The target is an RNA polymerase sigma subunit from Paenibacillus.

Target sequence: MTSEHPGNIDSEEIDQVIQQIKKGDIDKFRVIIEKYQKRVYLYSYYLLNDKEQVDDAVQDIFIKVYQHIGDYTKTVSFSAWIHKIAYNHSMNLNKKKFRDYQLLLDCQDFNTVSSTNNNQKNYIDVLLQQLSFNEKYILLLRAVEDYSFEEMGHVLNITAANARKKYERIRKKLNRYRNGGHEEHEKTLGTTRG

Starting minibinder sequence: MSEDDEVDEILKELAEFFKEMLKALEEKMKPLSKKFEKKFKKAKEKKKEGGDDDGEDEIILAIINYLKTQAKFISKFLDGIFSKFLR

The predicted pose of the binder on its target:
């Protein structure tokens, strides 16, 4: 049985830092921030509908990490443990923002942000817009962090089998977009055929 | 090349995009650990003198201030990247 997964950004050094914090060496928490803040910030930036919430969300996430680090056990990687806290926090913020979004439909200004991108560099943004919050998180954990389905299940609070099933659904969804968009784009970009 | 290969290529491009952004952030955002250490040492000394929740509150405040310092650089970096994509 292998206890460590590939693609995890944790190290033996981080395990030692965590133990030092648990023994009262609280200033070592800066190492946790330095290692994980950029990643948590980047993911929050992509996952939260309201970019103005990102700074506060990251602060709240790391305060929760600080307050609960004594509860962390190495049943999962520390990276996965942090991402679970971030996932739960960001999901709650987006639920609240969805209700606010319904209110904003009366006063709308959606054309400004989503409609101006026409070049090839926006391809990734267009793909991500086709995905729900949970689907985006699954992709980040699997494709970027190289998490196992067991670790993904921990973060998302689902079984490993369910995480695998959701990931396979996302792959089918991307295949449909590429095939439908690829065939339609070739017809549409080359000519207007009708 | 199969349909699975095409999806794998999309996923690889996504992963490279995020990994390159993370790497650029790490290279540009050197830790400011000495500022955190100074504030934390002051908070520990104040906790030792006062003894109570004042020390815990100052540690949390030091965490927040350190995160805010880093967040300014991260935010500017991300806004610069996305402003190019919006055009």

All structures and all changes in binding described here are computational predictions, and none has been confirmed by measurement.

The first variant carries L14→K. In the binder's first helix, L14 packs against I124 and L128 of the target. If this mutation were made, binding would probably be compromised. The model finds no convincing placement for the variant, most likely because a charged amine is poorly accommodated among aliphatic side chains. The starting design is retained.

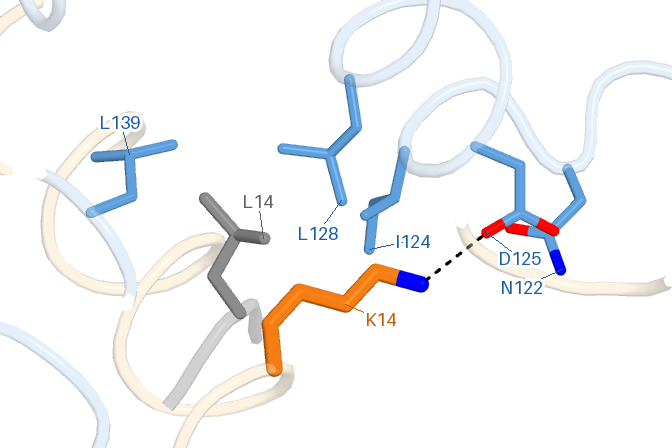
L14→K near target residues I124, L128 and L139, with the old side chain in gray, the new one in orange and the target's residues in blue. The close-ups each come from a single predicted structure, whose polar contacts are dashed; only those that persist from model to model count as bonds in the text.

A71→P alters the binder's second helix, where the alanine rests against target Y41. The mutation has essentially no effect on predicted binding. Proline makes no stable contact with the target, and binder L67 loses its backbone hydrogen bond to target Q37, while binder M29 gains packing on target Q37 and Y41. These and other shifts may offset one another, and the proline is not adopted.

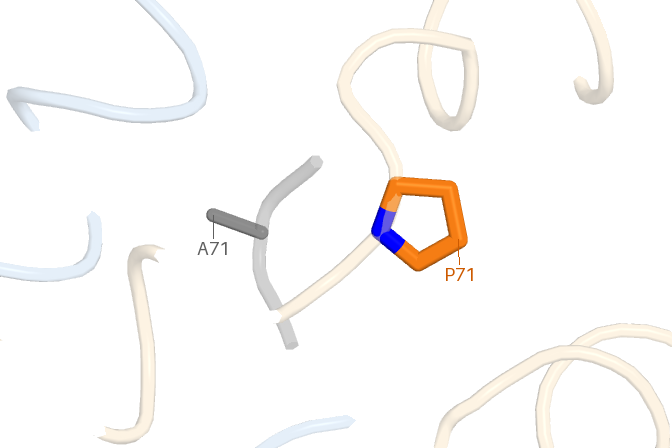
A71→P, with the old binder laid onto the new pose and no target residue close enough to be drawn.

F18→L changes a first-helix residue whose ring lies among target L42, Y43, Y46, L128, L140 and V144. What it produces in the prediction is weaker binding. No reliable complex emerges, which suggests that leucine, although hydrophobic, lacks the size and flat shape that this pocket suits. The mutation is set aside.

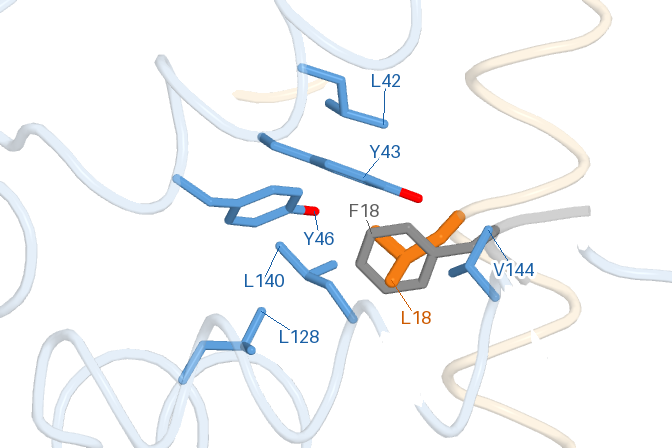
F18→L among target L42, Y43, Y46, L128, L140 and V144.

What is modeled next is F18→Y, which adds a hydroxyl to the ring in the same pocket, and it appears to impair binding. The binder's position is again uncertain. The hydroxyl may crowd the pocket or be buried without a partner. Together, the two variants point to a need for both the shape and the nonpolar character of phenylalanine, which stays.

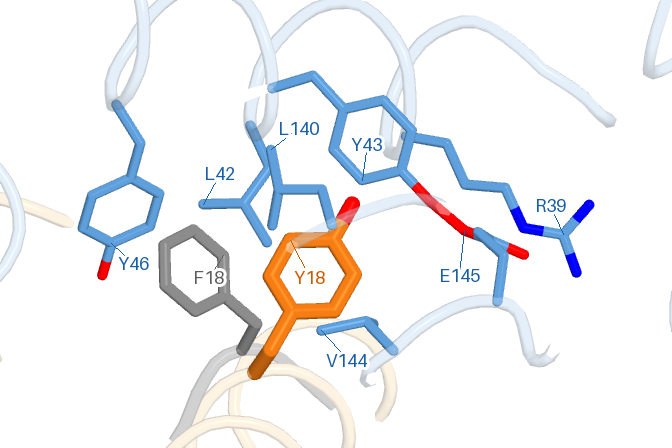
F18→Y with target L42, Y43, Y46, L140, V144 and E145.

Further along the first helix, E26→L replaces a glutamate that packs against target K38. The variant's predicted affinity is lower than that of the best design so far, and its bound arrangement is unresolved. Although the original contact is packing rather than a salt bridge, the negative charge plausibly complements target K38 and nearby R39, which leucine cannot do. E26 is kept.

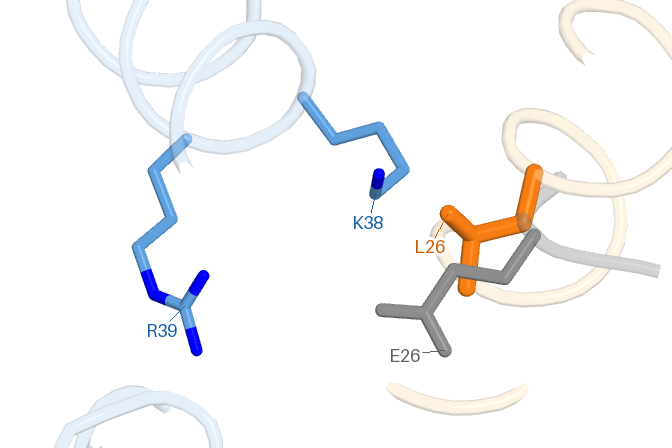
E26→L beside target K38 and R39.

E26→R puts a long, positively charged side chain in place of the same glutamate against target K38. With this mutation, binding would probably suffer. The model cannot place the variant with confidence, as might be expected if arginine turns an attraction to this basic patch into repulsion. It is not carried forward.

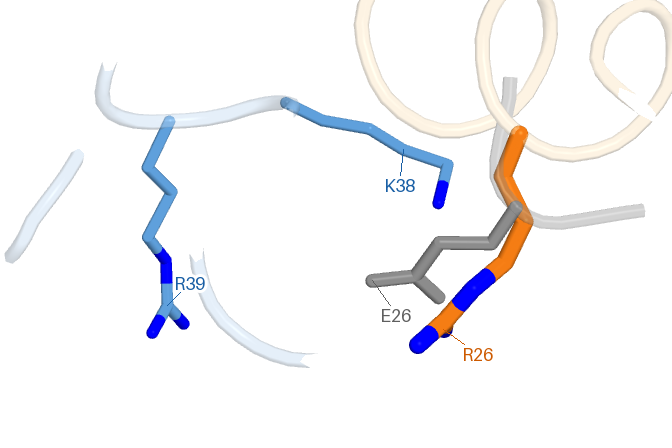
E26→R beside target K38 and R39.

E26→K tests the same contact with target K38 using a more slender cation. It weakens predicted binding and yields no dependable complex. Since a nonpolar residue and both basic ones fare poorly, the simplest inference is that the acidic group matters, so glutamate remains.

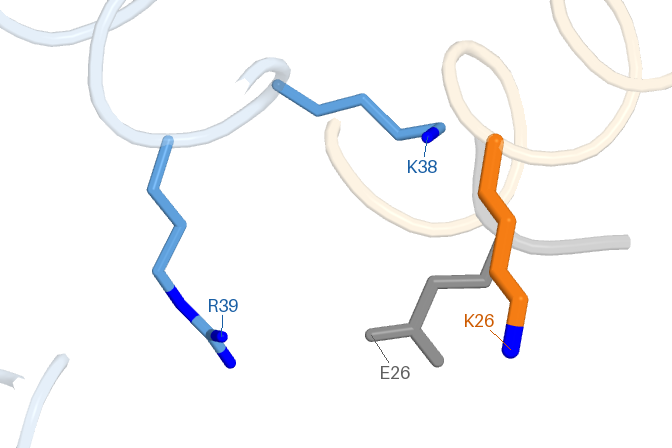
E26→K beside target K38 and R39.

L11→A shortens a first-helix side chain that packs on target R171 and L174. The computed result is weaker binding, with no well-defined docking. A methyl group probably cannot reach the target's leucine or the hydrocarbon stem of its arginine, leaving a gap. The leucine is retained.

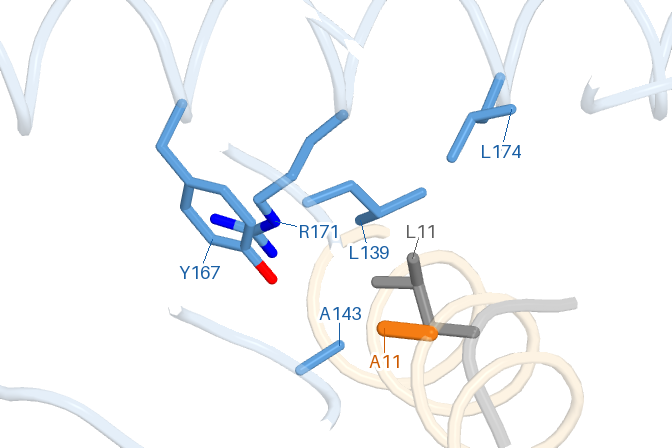
L11→A with target L139, A143, Y167, R171 and L174.

One turn earlier in the binder, D8 forms a salt bridge with target R171. Modeled here is D8→Y, which appears to impair binding. No trustworthy pose is obtained. An aromatic ring can stack on arginine, but here that apparently does not replace the charge pair, and the mutation is dropped.

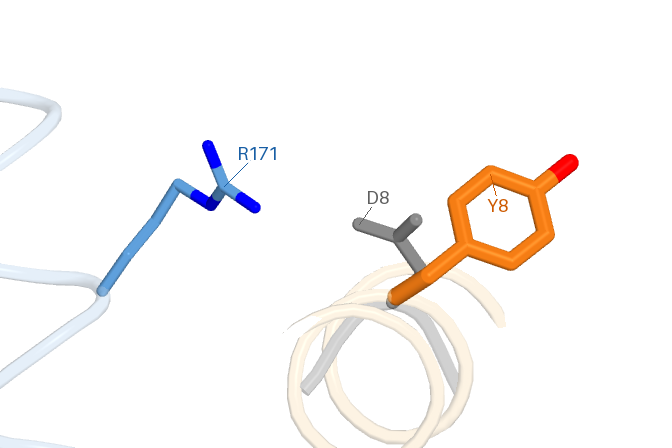
D8→Y beside target R171.

M29→P falls within the first helix, where the methionine packs against target K38. Relative to the best design so far, the variant's computed affinity is lower. The model does not settle on a bound structure. Proline removes the long side chain and cannot donate a helical backbone hydrogen bond, so lost packing, a distorted helix or both could be responsible. M29 stays.

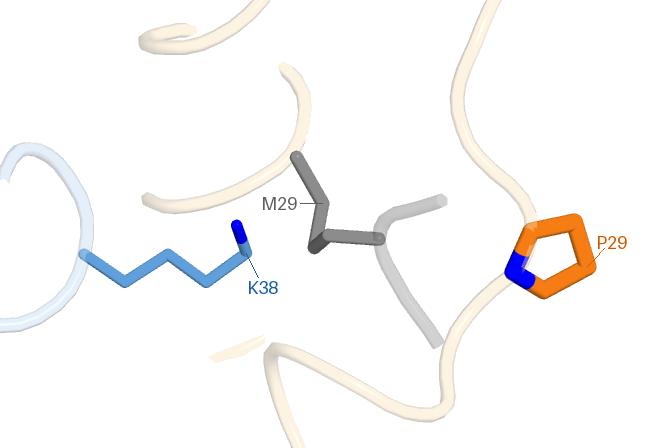
M29→P near target K38, with the variant laid onto the earlier design's pose.

A15→R enlarges a first-helix residue that touches target A143. If this mutation were made, binding would probably be much the same. The arginine hydrogen-bonds to the backbone of target A143, and binder R87 gains a backbone hydrogen bond to target N119. There seems to be room for a long side chain, but such bonds may gain little over those made with water. The mutation is not adopted.

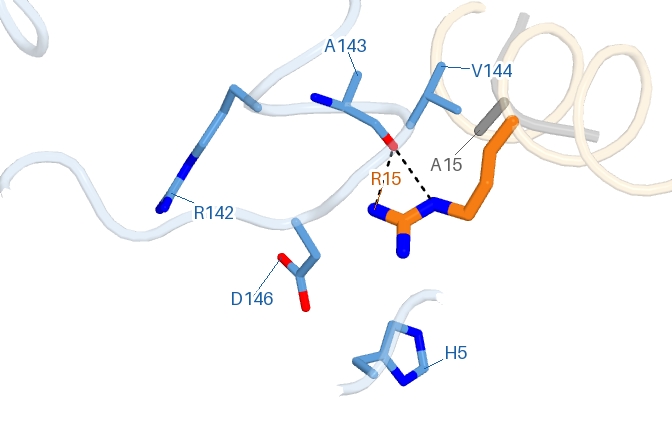
A15→R with target R142, A143, V144 and D146.

L22→A trims a first-helix leucine that lies against target R39 and L42. The mutation weakens modeled binding and leaves the binder without a credible placement. As at position 11, a large aliphatic group is probably needed to cover a target leucine and the stem of an arginine. The starting design is still the best design so far.

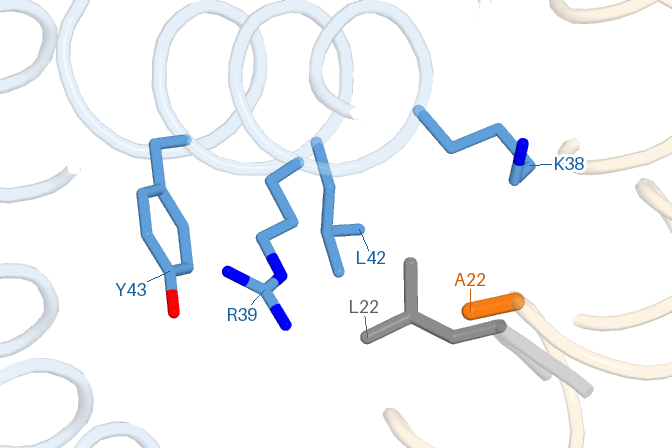
L22→A with target K38, R39, L42 and Y43.

A71→N returns to the second-helix alanine that rests on target Y41. What this mutation produces in the model is tighter binding. The asparagine hydrogen-bonds to target Q37 and to the backbone of target D55, while packing on Y41 and D55. Elsewhere, binder K44 gains a salt bridge to target D27, binder D4 gains a backbone hydrogen bond to target R171, and binder F85 leaves target K121. The amide probably helps by linking polar groups that neither alanine nor proline can engage in this way. This variant becomes the best design so far.

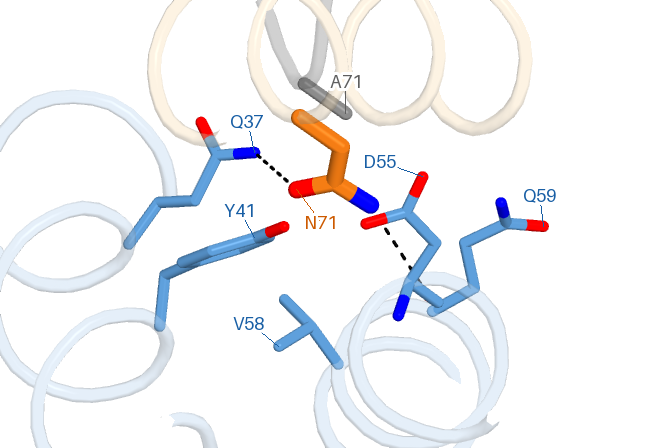
A71→N with target Q37, Y41, D55, V58 and Q59.

On that background, F36→I replaces a first-helix ring that only grazes target R30. The mutation appears in the model to impair binding. Isoleucine has no persistent target contact, and the backbone hydrogen bond between binder D4 and target R171 disappears. These small changes do not readily explain the result, though the ring may support the binder's own fold. F36 is kept.

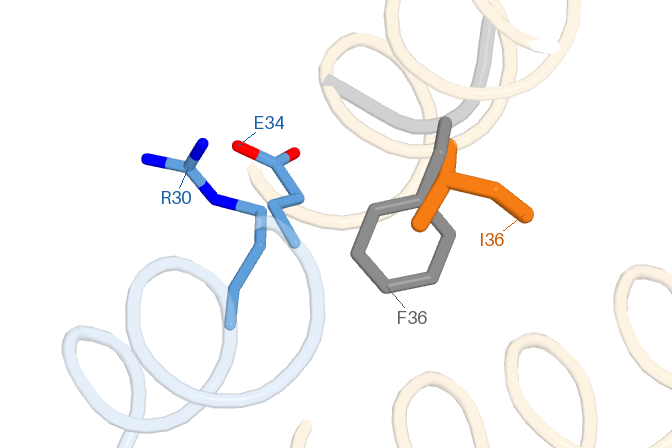
F36→I near target R30 and E34.

Q70→L changes the second-helix neighbor of binder N71, a glutamine that both packs on and hydrogen-bonds to target Q37. The variant's predicted affinity is far higher than that of the best design so far. Leucine keeps the packing on Q37 but gives up the hydrogen bond, and the backbone bond from binder D4 to target R171 is also lost. The contacts alone do not account for so large a gain. Leucine may be easier to bury near target I33 and may stabilize the helix, while binder N71 still provides Q37 with a polar partner. Q70→L is carried forward together with A71→N.

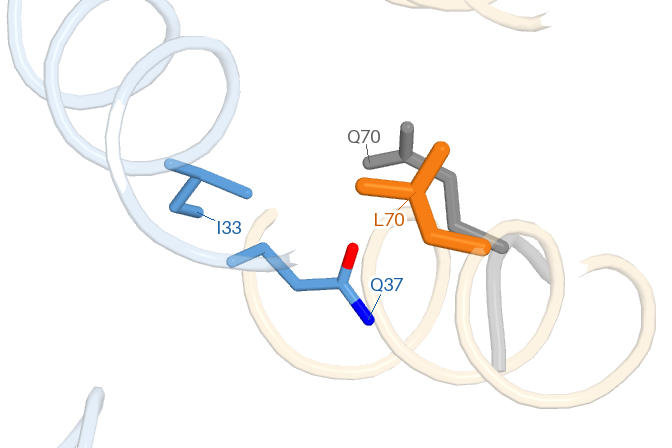
Q70→L with target I33 and Q37.

N71→T replaces the asparagine that now hydrogen-bonds to target Q37 and the D55 backbone and packs on target Y41, D55 and V58. Were this mutation made, binding would probably be compromised. Threonine preserves the bond to Q37 and the packing on Y41 and D55, but loses V58 and the backbone bond. Contacts also rearrange around target I26, D27 and R30. The shorter, branched side chain seems unable to span the site as the amide does, so N71 is retained.

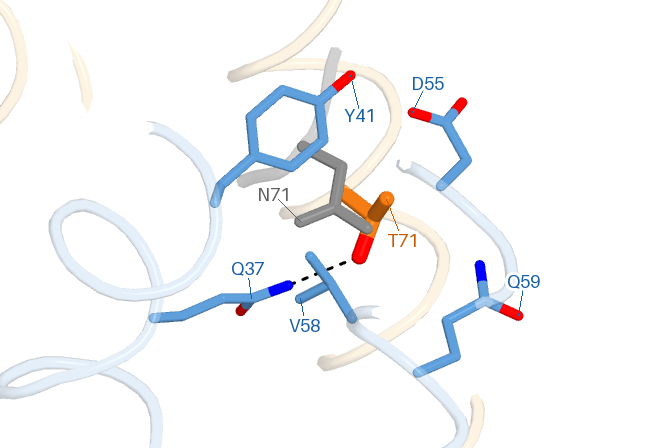
N71→T with target Q37, Y41, D55, V58 and Q59.

Y66→M exchanges a tyrosine in the binder's second helix that packs on target R30 and I33. The mutation leaves predicted binding about the same. Methionine maintains that packing and extends it to target E34, and binder F36 gains contact with R30. However, R30 loses its hydrogen bond to binder S33 and its salt bridge to binder E37. The gains and losses may cancel, and the ring itself seems dispensable. The mutation is not adopted.

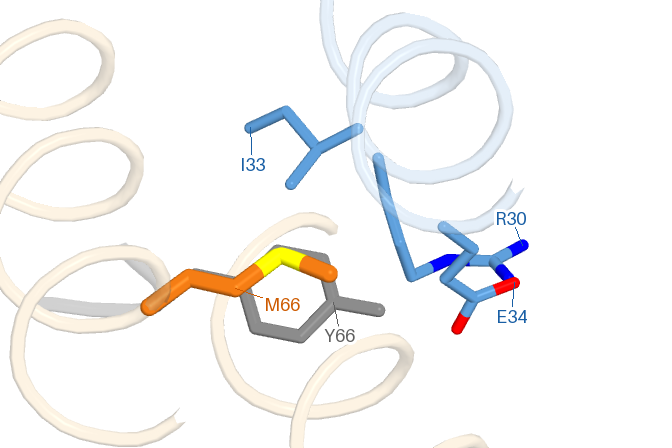
Y66→M with target R30, I33 and E34.

The best design overall combines Q70→L and A71→N. Its modeled interface is confident, and it is predicted to bind far better than the starting design.

Final sequence: MSEDDEVDEILKELAEFFKEMLKALEEKMKPLSKKFEKKFKKAKEKKKEGGDDDGEDEIILAIINYLKTLNKFISKFLDGIFSKFLR

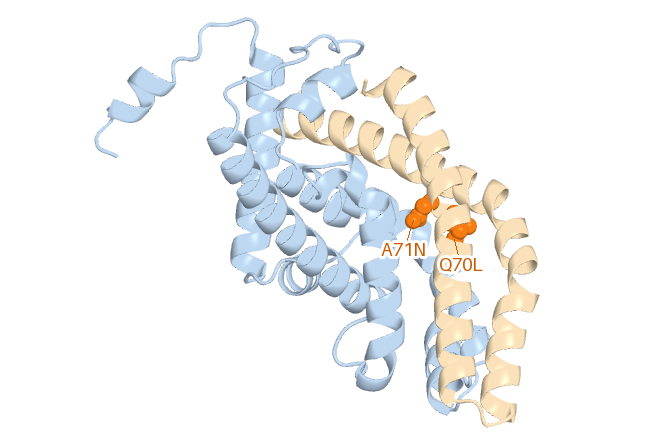
The final complex, with the target in pale blue, the binder in pale orange and the mutated side chains at positions 70 and 71 as orange spheres.

For this target, the predictions favor a first helix with a well-fitted nonpolar face: leucines at binder positions 11, 14 and 22 and phenylalanine at 18, covering the surface formed by target L42, Y46, I124, L128, L139, L140, V144 and L174. They also favor acidic residues at binder positions 8 and 26, facing target R171 and K38. On the second helix, they favor leucine at 70 against target Q37, next to an asparagine at 71 that links Q37 to the D55 backbone.

Binder positions 15 and 66 appear more permissive, accepting arginine and methionine respectively without predicted benefit. The predictions argue against shrinking the nonpolar anchors, placing a charge at 14 or a hydroxyl on the ring at 18, and removing either acidic group. They likewise disfavor proline at 29, isoleucine at 36 and threonine in place of asparagine at 71.